Substitutions in a nanobody against a Kwoniella ubiquitin-like domain

The starting design is a nanobody (VHH) modelled against a ubiquitin-like domain-containing protein from Kwoniella, whose sequence here may cover just one domain. All structures and binding changes below are computed, and none has been measured.

Target: MSGCVDGPTFVEQVRLIFVDKTQNPTHKVWEGCISAYGQLSGIFQRWVDENHPGSPVGQYSFTLDSLQGQPLSGDETCKELDVHSGRKIFAIVWLG

Starting nanobody: QVQLVESGGGLVQAGGSLRLSCAASGSGSSFLKMGWYRQAPGKQRELVAVISSGGLTSYADSVEGRSTISSDNAKNTVYLQLSSLKPEDTAVYYCNAKYSYTGSPKDYDSYWGQGTQVTVSS

Backbone model:
Amino acid sequence: MSGCVDGPTFVEQVRLIFVDKTQNPTHKVWEGCISAYGQLSGIFQRWVDENHPGSPVGQYSFTLDSLQGQPLSGDETCKELDVHSGRKIFAIVWLG
Amino acid sequence: QVQLVESGGGLVQAGGSLRLSCAASGSGSSFLKMGWYRQAPGKQRELVAVISSGGLTSYADSVEGRSTISSDNAKNTVYLQLSSLKPEDTAVYYCNAKYSYTGSPKDYDSYWGQGTQVTVSS
């Protein structure tokens, strides 16, 4: 069970855990849900809106599972990556 | 063209401190981000710390709480202060910088320094 409570939907939901590795985060850890078929850029934008309001999402890099994990462009889906609920995304200063 | 020169490495006892410097020189592009990486023998290069032109920073878990990255934009220099040094910090430390004539992250060039050796003895 993903633990997601996104109203009535027939699409598999994935709960992702964002770990903020920037200085002075609003929330060190943040959880959000996304359709397994949704592009990750959508949840990256939600994370920025809630944790760094006013900051462009392009100031951040996102990696899977660890700081040195697989870089995520935002075009991926959880389904393509075989990512299930409880997986971590690390948010850091844009690395290029 | 930007050239990066690292300095401040050397031999230090465990528990000691070092300040690494990365001085940038060259044509007048705007830096977007500067960072420090390190590579120990037989290991992959790893991020140590990064700072954006706006002052936003991130640190690797292995140095968080005992390192500080800062910049002096007037001198085009970025510093990495390492304290409570451990033998595991022994590595060549490399400076990396992303520079852009437009100031846009879409149009950047990446530059690396030659590295500075840090050796921590027990």

Residues are numbered sequentially along each chain, without an antibody scheme. The binder surrounds the target's C-terminal tail: Leu32 and Lys33 of CDR1 and Lys98, Pro105 and Tyr108 of CDR3 gather around target Trp94, while binder Leu47 and Val50 meet target Leu95. CDR2 lies between the target's Val93 strand and its Lys21 to Gln23 loop, and the binder's framework residues Asp61 and Glu64 form salt bridges with that lysine. Each mutant is built on the current lead, initially this design, and compared with it. All substitutions are in the binder.

1. L56Q replaces a CDR2 leucine that rests against target Thr22, Tyr60 and Val93. Computed binding goes down sharply, and the starting design stays. The mutant cannot be placed reliably on the target. A polar amide probably suits this largely nonpolar patch poorly.

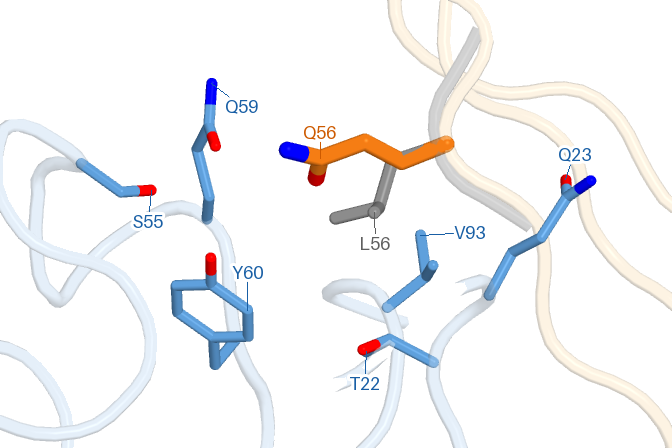
L56Q, overlaid on the earlier design's pose near target Thr22, Tyr60 and Val93, with the old side chain gray, the new one orange and target residues blue. Only one of the repeated predictions is pictured each time, with dashes for its possible hydrogen bonds; some don't hold up in repeat predictions, and the text doesn't count them.

2. S52A+L56F+Y59F alters CDR2 at Leu56, at Ser52, which grazes target Val93, and at Tyr59, which grazes target Lys21 and Leu67. Predicted affinity is much lower, so the set is dropped. No dependable pose emerges, and the loss cannot be divided between the missing hydroxyls and the new ring at 56.

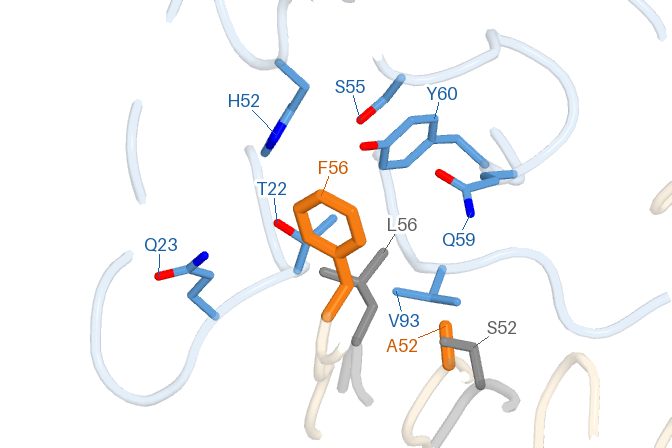
L56F and S52A near target Thr22, Tyr60 and Val93.

3. L56Y on its own puts an aromatic ring where leucine meets target Thr22, Tyr60 and Val93. The modelled interface deteriorates badly, and leucine is kept. The binding mode is again uncertain. Taken with L56Q, this suggests that the site prefers leucine's shape and lack of polarity.

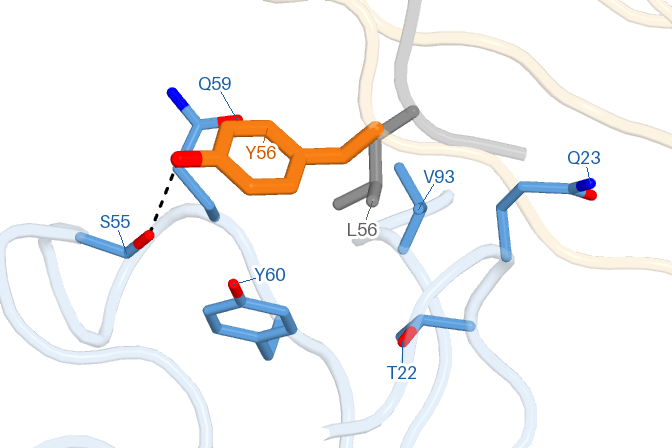
L56Y beside target Thr22, Tyr60 and Val93.

4. T57Y+S58L+P105I reaches into CDR2 and CDR3. Thr57 hydrogen-bonds to target Gln23, including backbone to backbone; Ser58 bonds to the backbone of target Lys21 and Val93; Pro105 lies against target Trp94. Predicted binding is greatly reduced, and the mutant is discarded. It has no well-defined pose. Losing the hydroxyl at 58 is a plausible cause, though the other changes may contribute.

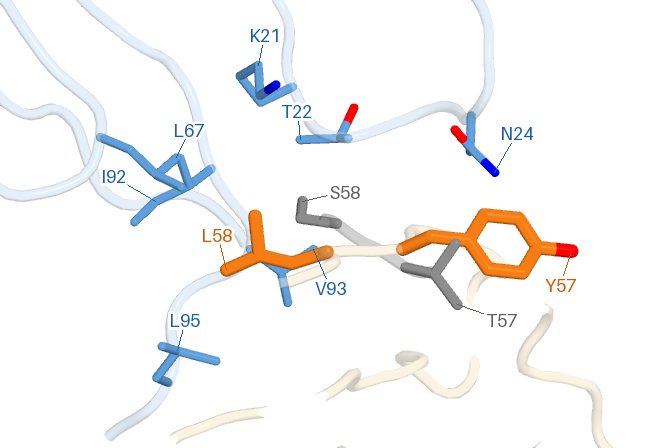
S58L and T57Y near target Lys21, Thr22, Asn24 and Val93.

5. L32I exchanges the CDR1 leucine touching target Trp94 for its isomer. This is expected to reduce affinity greatly and is not adopted. The complex is too uncertain for contacts to be read. Isoleucine branches closer to the backbone, which may disturb the loop or its fit against the indole ring.

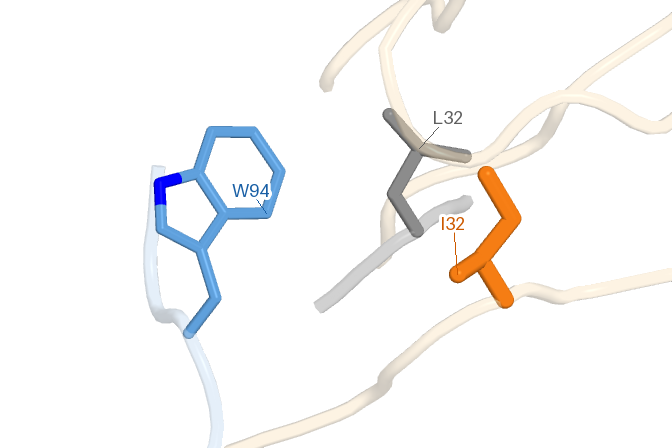
L32I next to target Trp94.

6. K33N+T57I+S58T changes Lys33, which lies along target Trp94 and Leu95, plus Thr57 and Ser58, the hydrogen-bonding partners of target Gln23, Lys21 and Val93. Computed binding goes up strongly, and this mutant becomes the current lead. Asn33 bonds to the backbone of target Trp94. Ile57 keeps the backbone pairing with Gln23 and leans against that residue. Thr58 preserves serine's bonds while adding contact with target Ile92. Elsewhere, binder Lys98 gains contact and a backbone hydrogen bond with Leu95, and Tyr59 reaches Gln23, while Leu56 leaves Thr22 and Val93. Better pairing with the tail's exposed backbone may help, but this mutant cannot separate the substitutions.

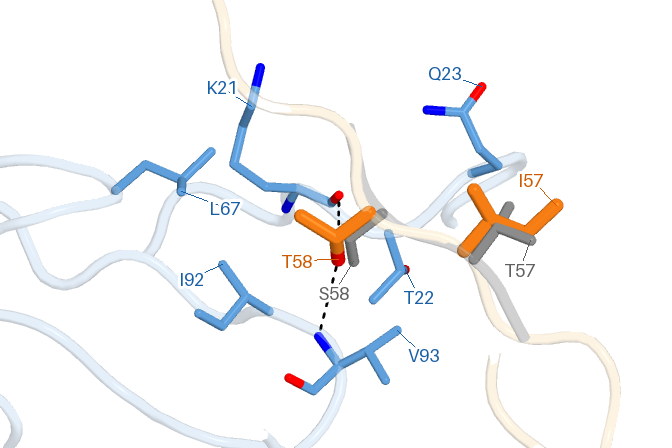
S58T and T57I among target Lys21, Gln23, Ile92 and Val93.

7. G54L adds a side chain to a CDR2 position with no lasting target contact. The modelled interface improves, and the current lead now includes Leu54. The leucine meets target Gln59, in a helix, probably burying extra surface at the rim. Nearby contacts shift too: binder Leu56 regains Thr22, and Ile57 and Tyr59 trade target Gln23 for Asn24, with Ile57 forming a hydrogen bond through its backbone.

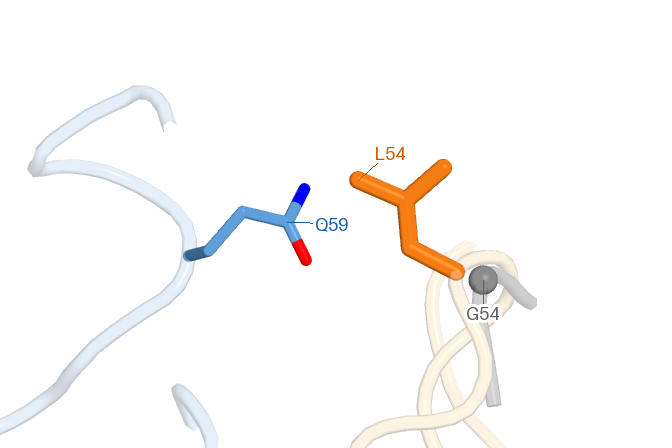
G54L beside target Gln59.

8. N33G+I57F+Y108F replaces Asn33, bonded to the backbone of target Trp94; Ile57, bonded to target Asn24; and Tyr108, which touches target Trp94 and Gly96. Predicted affinity is far lower, leaving the current lead in place. Gly33 makes no lasting contact, Phe57 touches Asn24 without the bond, and Phe108 keeps tyrosine's partners. Binder Lys98 loses its bond to Leu95, Leu56 loses Thr22, and Leu47 swaps Leu95 for a hydrogen bond to target Gln68. A looser hold on the tail may explain the drop, though no substitution is isolated.

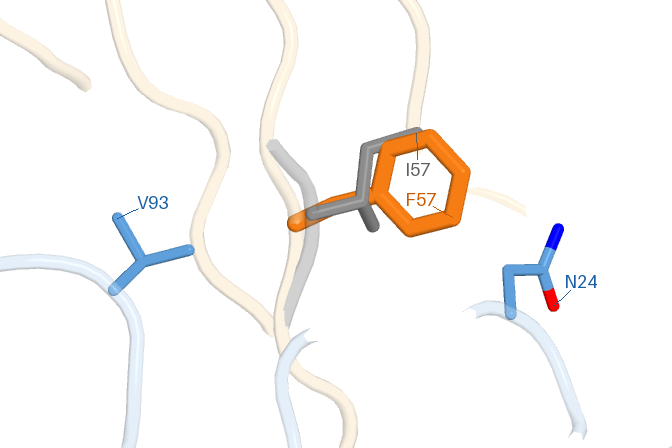
I57F near target Asn24 and Val93.

9. Y99K changes a CDR3 tyrosine that has no persistent contact with the target. Predicted binding is reduced, so tyrosine stays. The lysine makes no steady contact either, and the contacts do not explain the loss. An effect on the loop's shape is possible.

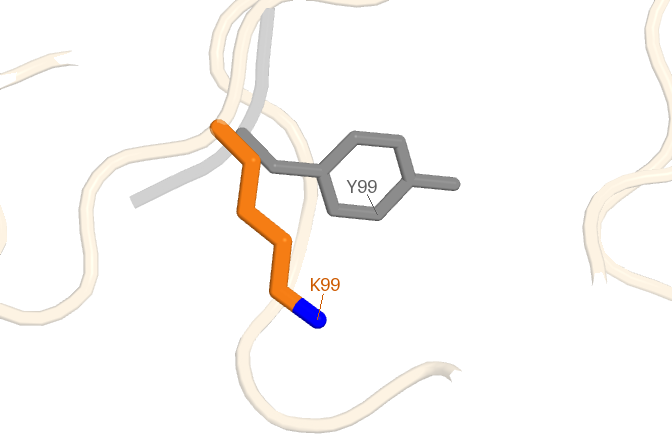
Y99K, with no target residue close enough to draw.

10. L32A+L56F+T58K changes Leu32 at target Trp94, Leu56 at target Thr22 and Tyr60, and Thr58, which bridges the backbone of target Lys21 and Val93. Computed binding goes down steeply, and the mutant is set aside. The model finds no convincing placement. Lost packing at 32, crowding at 56 or a long, charged side chain at 58 could each be responsible.

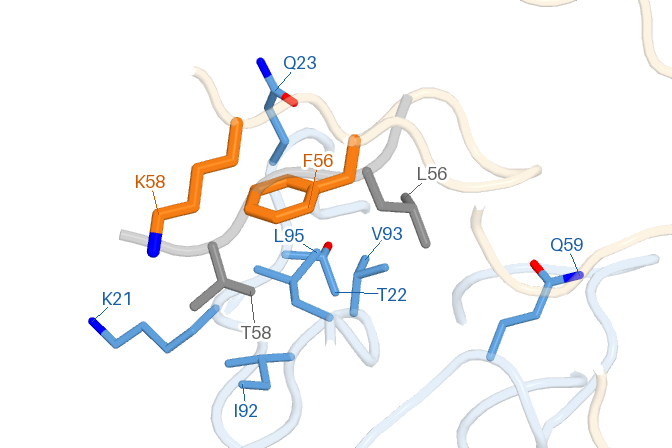
L56F and T58K near target Lys21, Thr22, Ile92 and Val93.

11. T58S restores the original serine, removing a methyl group from the threonine that touches target Ile92 and Val93 and bonds to Lys21 and Val93. Predicted binding is much reduced, and threonine is retained. Serine keeps the same partners, but its neighbours rearrange: binder Ile57 returns from Asn24 to Gln23, Tyr59 loses Asn24, Leu56 trades Thr22 for target Gln59, and Ser52 bonds to Gln59. The methyl may tighten the fit and steady CDR2. This suggests that S58T contributed to the gain in mutant 6.

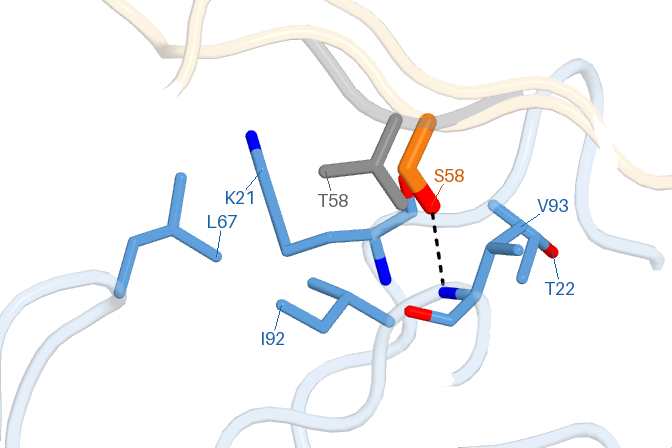
T58S among target Lys21, Ile92 and Val93.

12. S100V makes a CDR3 position without steady target contact more hydrophobic. Predicted binding is essentially unchanged, and the current lead keeps serine. Valine also stays clear of the target, so it presumably has nothing there to bury.

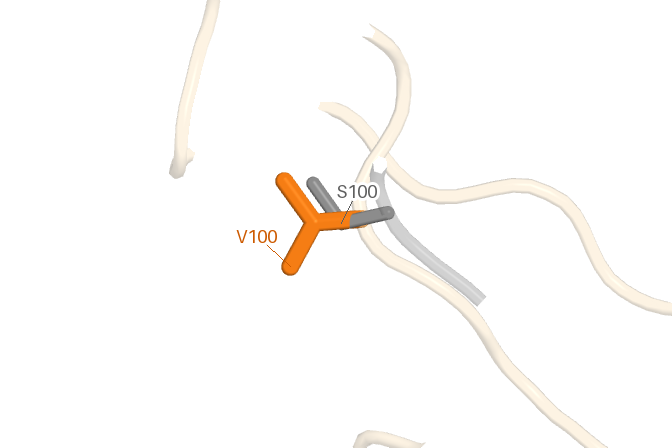
S100V, with no target residue within drawing range.

13. S52K+I57Y+Y59I changes Ser52, which only brushes target Gln59 and Val93, along with Ile57 and Tyr59, both at target Asn24. The modelled interface deteriorates markedly, and none is carried forward. Lys52 reaches Gln59, Tyr57 pairs backbones with target Thr22, and Ile59 merely skims Lys21 and Leu67. Binder Leu54 loses Gln59, Leu56 moves from Tyr60 to Gln59 and Val93, and Lys98 no longer lies against Leu95. CDR2 seems to settle into a poorer position, for which no single change can be blamed.

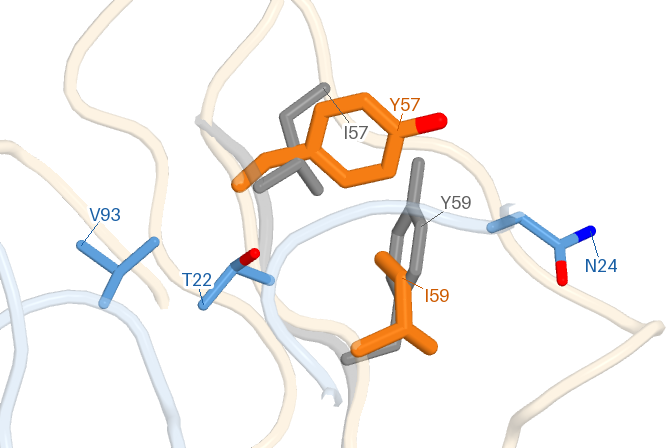
I57Y and Y59I near target Thr22, Asn24 and Val93.

14. S52V+L56V+K98S alters the marginal Ser52, Leu56 at target Thr22 and Tyr60, and Lys98, which runs along target Trp94 to Gly96 and bonds to the Leu95 backbone. The combination is expected to reduce affinity severely and is rejected. Its pose is unreliable. The shorter side chains at 56 and 98 may fall short of their partners, though their effects are not separated from that of Val52.

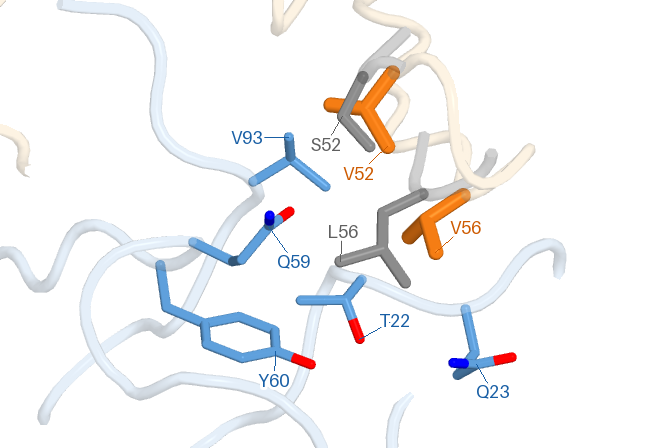
L56V and S52V near target Thr22, Gln59, Tyr60 and Val93.

15. L54F enlarges the side chain resting on target Gln59. Computed binding is about the same, so leucine remains. Phenylalanine touches the same glutamine, suggesting that this rim position accepts either hydrophobic shape.

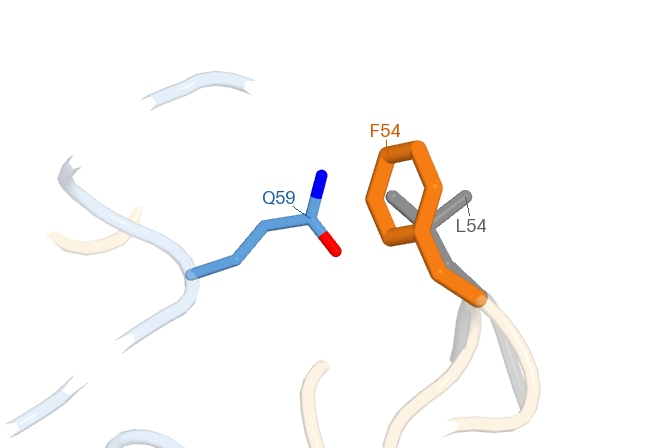
L54F beside target Gln59.

16. I57P+T58P+Y108I replaces Ile57, bonded to target Asn24; Thr58, bonded to target Lys21 and Val93; and Tyr108, at target Trp94 and Gly96. Predicted affinity is much lower, and the current lead stands. No trustworthy pose results. Prolines lack a backbone NH and could distort CDR2, while the hydroxyl at 58 and the ring at 108 also disappear.

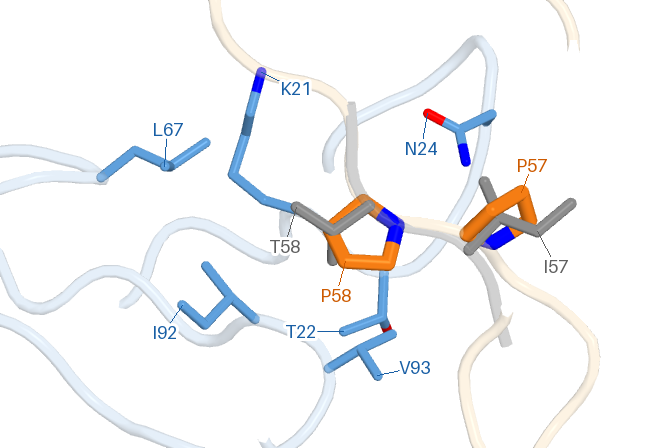
T58P and I57P, overlaid on the earlier design's pose near target Lys21, Asn24 and Val93.

The best design overall is mutant 7, carrying K33N+G54L+T57I+S58T. Its predicted affinity is far higher than the starting design's, and its interface is modelled with confidence.

Final nanobody: QVQLVESGGGLVQAGGSLRLSCAASGSGSSFLNMGWYRQAPGKQRELVAVISSLGLITYADSVEGRSTISSDNAKNTVYLQLSSLKPEDTAVYYCNAKYSYTGSPKDYDSYWGQGTQVTVSS

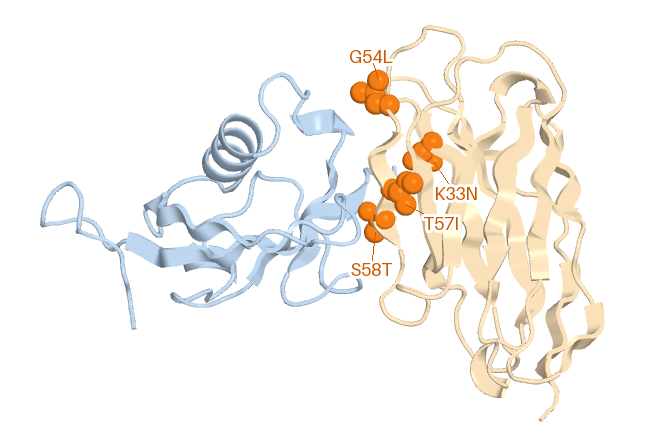
The final complex, with the target pale blue, the binder pale orange and side chains that differ from the start as orange spheres.

The predictions favor a binder that combines nonpolar packing with hydrogen bonds to the target's exposed backbone. The clearest preferences are threonine at binder position 58, bridging target Lys21 and Val93; leucine at 56 against Thr22 and Tyr60; leucine at 32 against Trp94; and leucine or phenylalanine at 54 against Gln59. The final design also holds the tail with Asn33, Lys98 and Tyr108, meets target Asn24 with Ile57 and Tyr59, and keeps Leu47 and Val50 on Leu95 and Asp61 and Glu64 on Lys21, although none of these was tested alone. The predictions argue against glutamine or tyrosine at 56, lysine at 99, and even the conservative L32I and T58S. Aromatic residues or proline at 57 appear only in combinations with much lower predicted affinity, which is weaker grounds for avoiding them.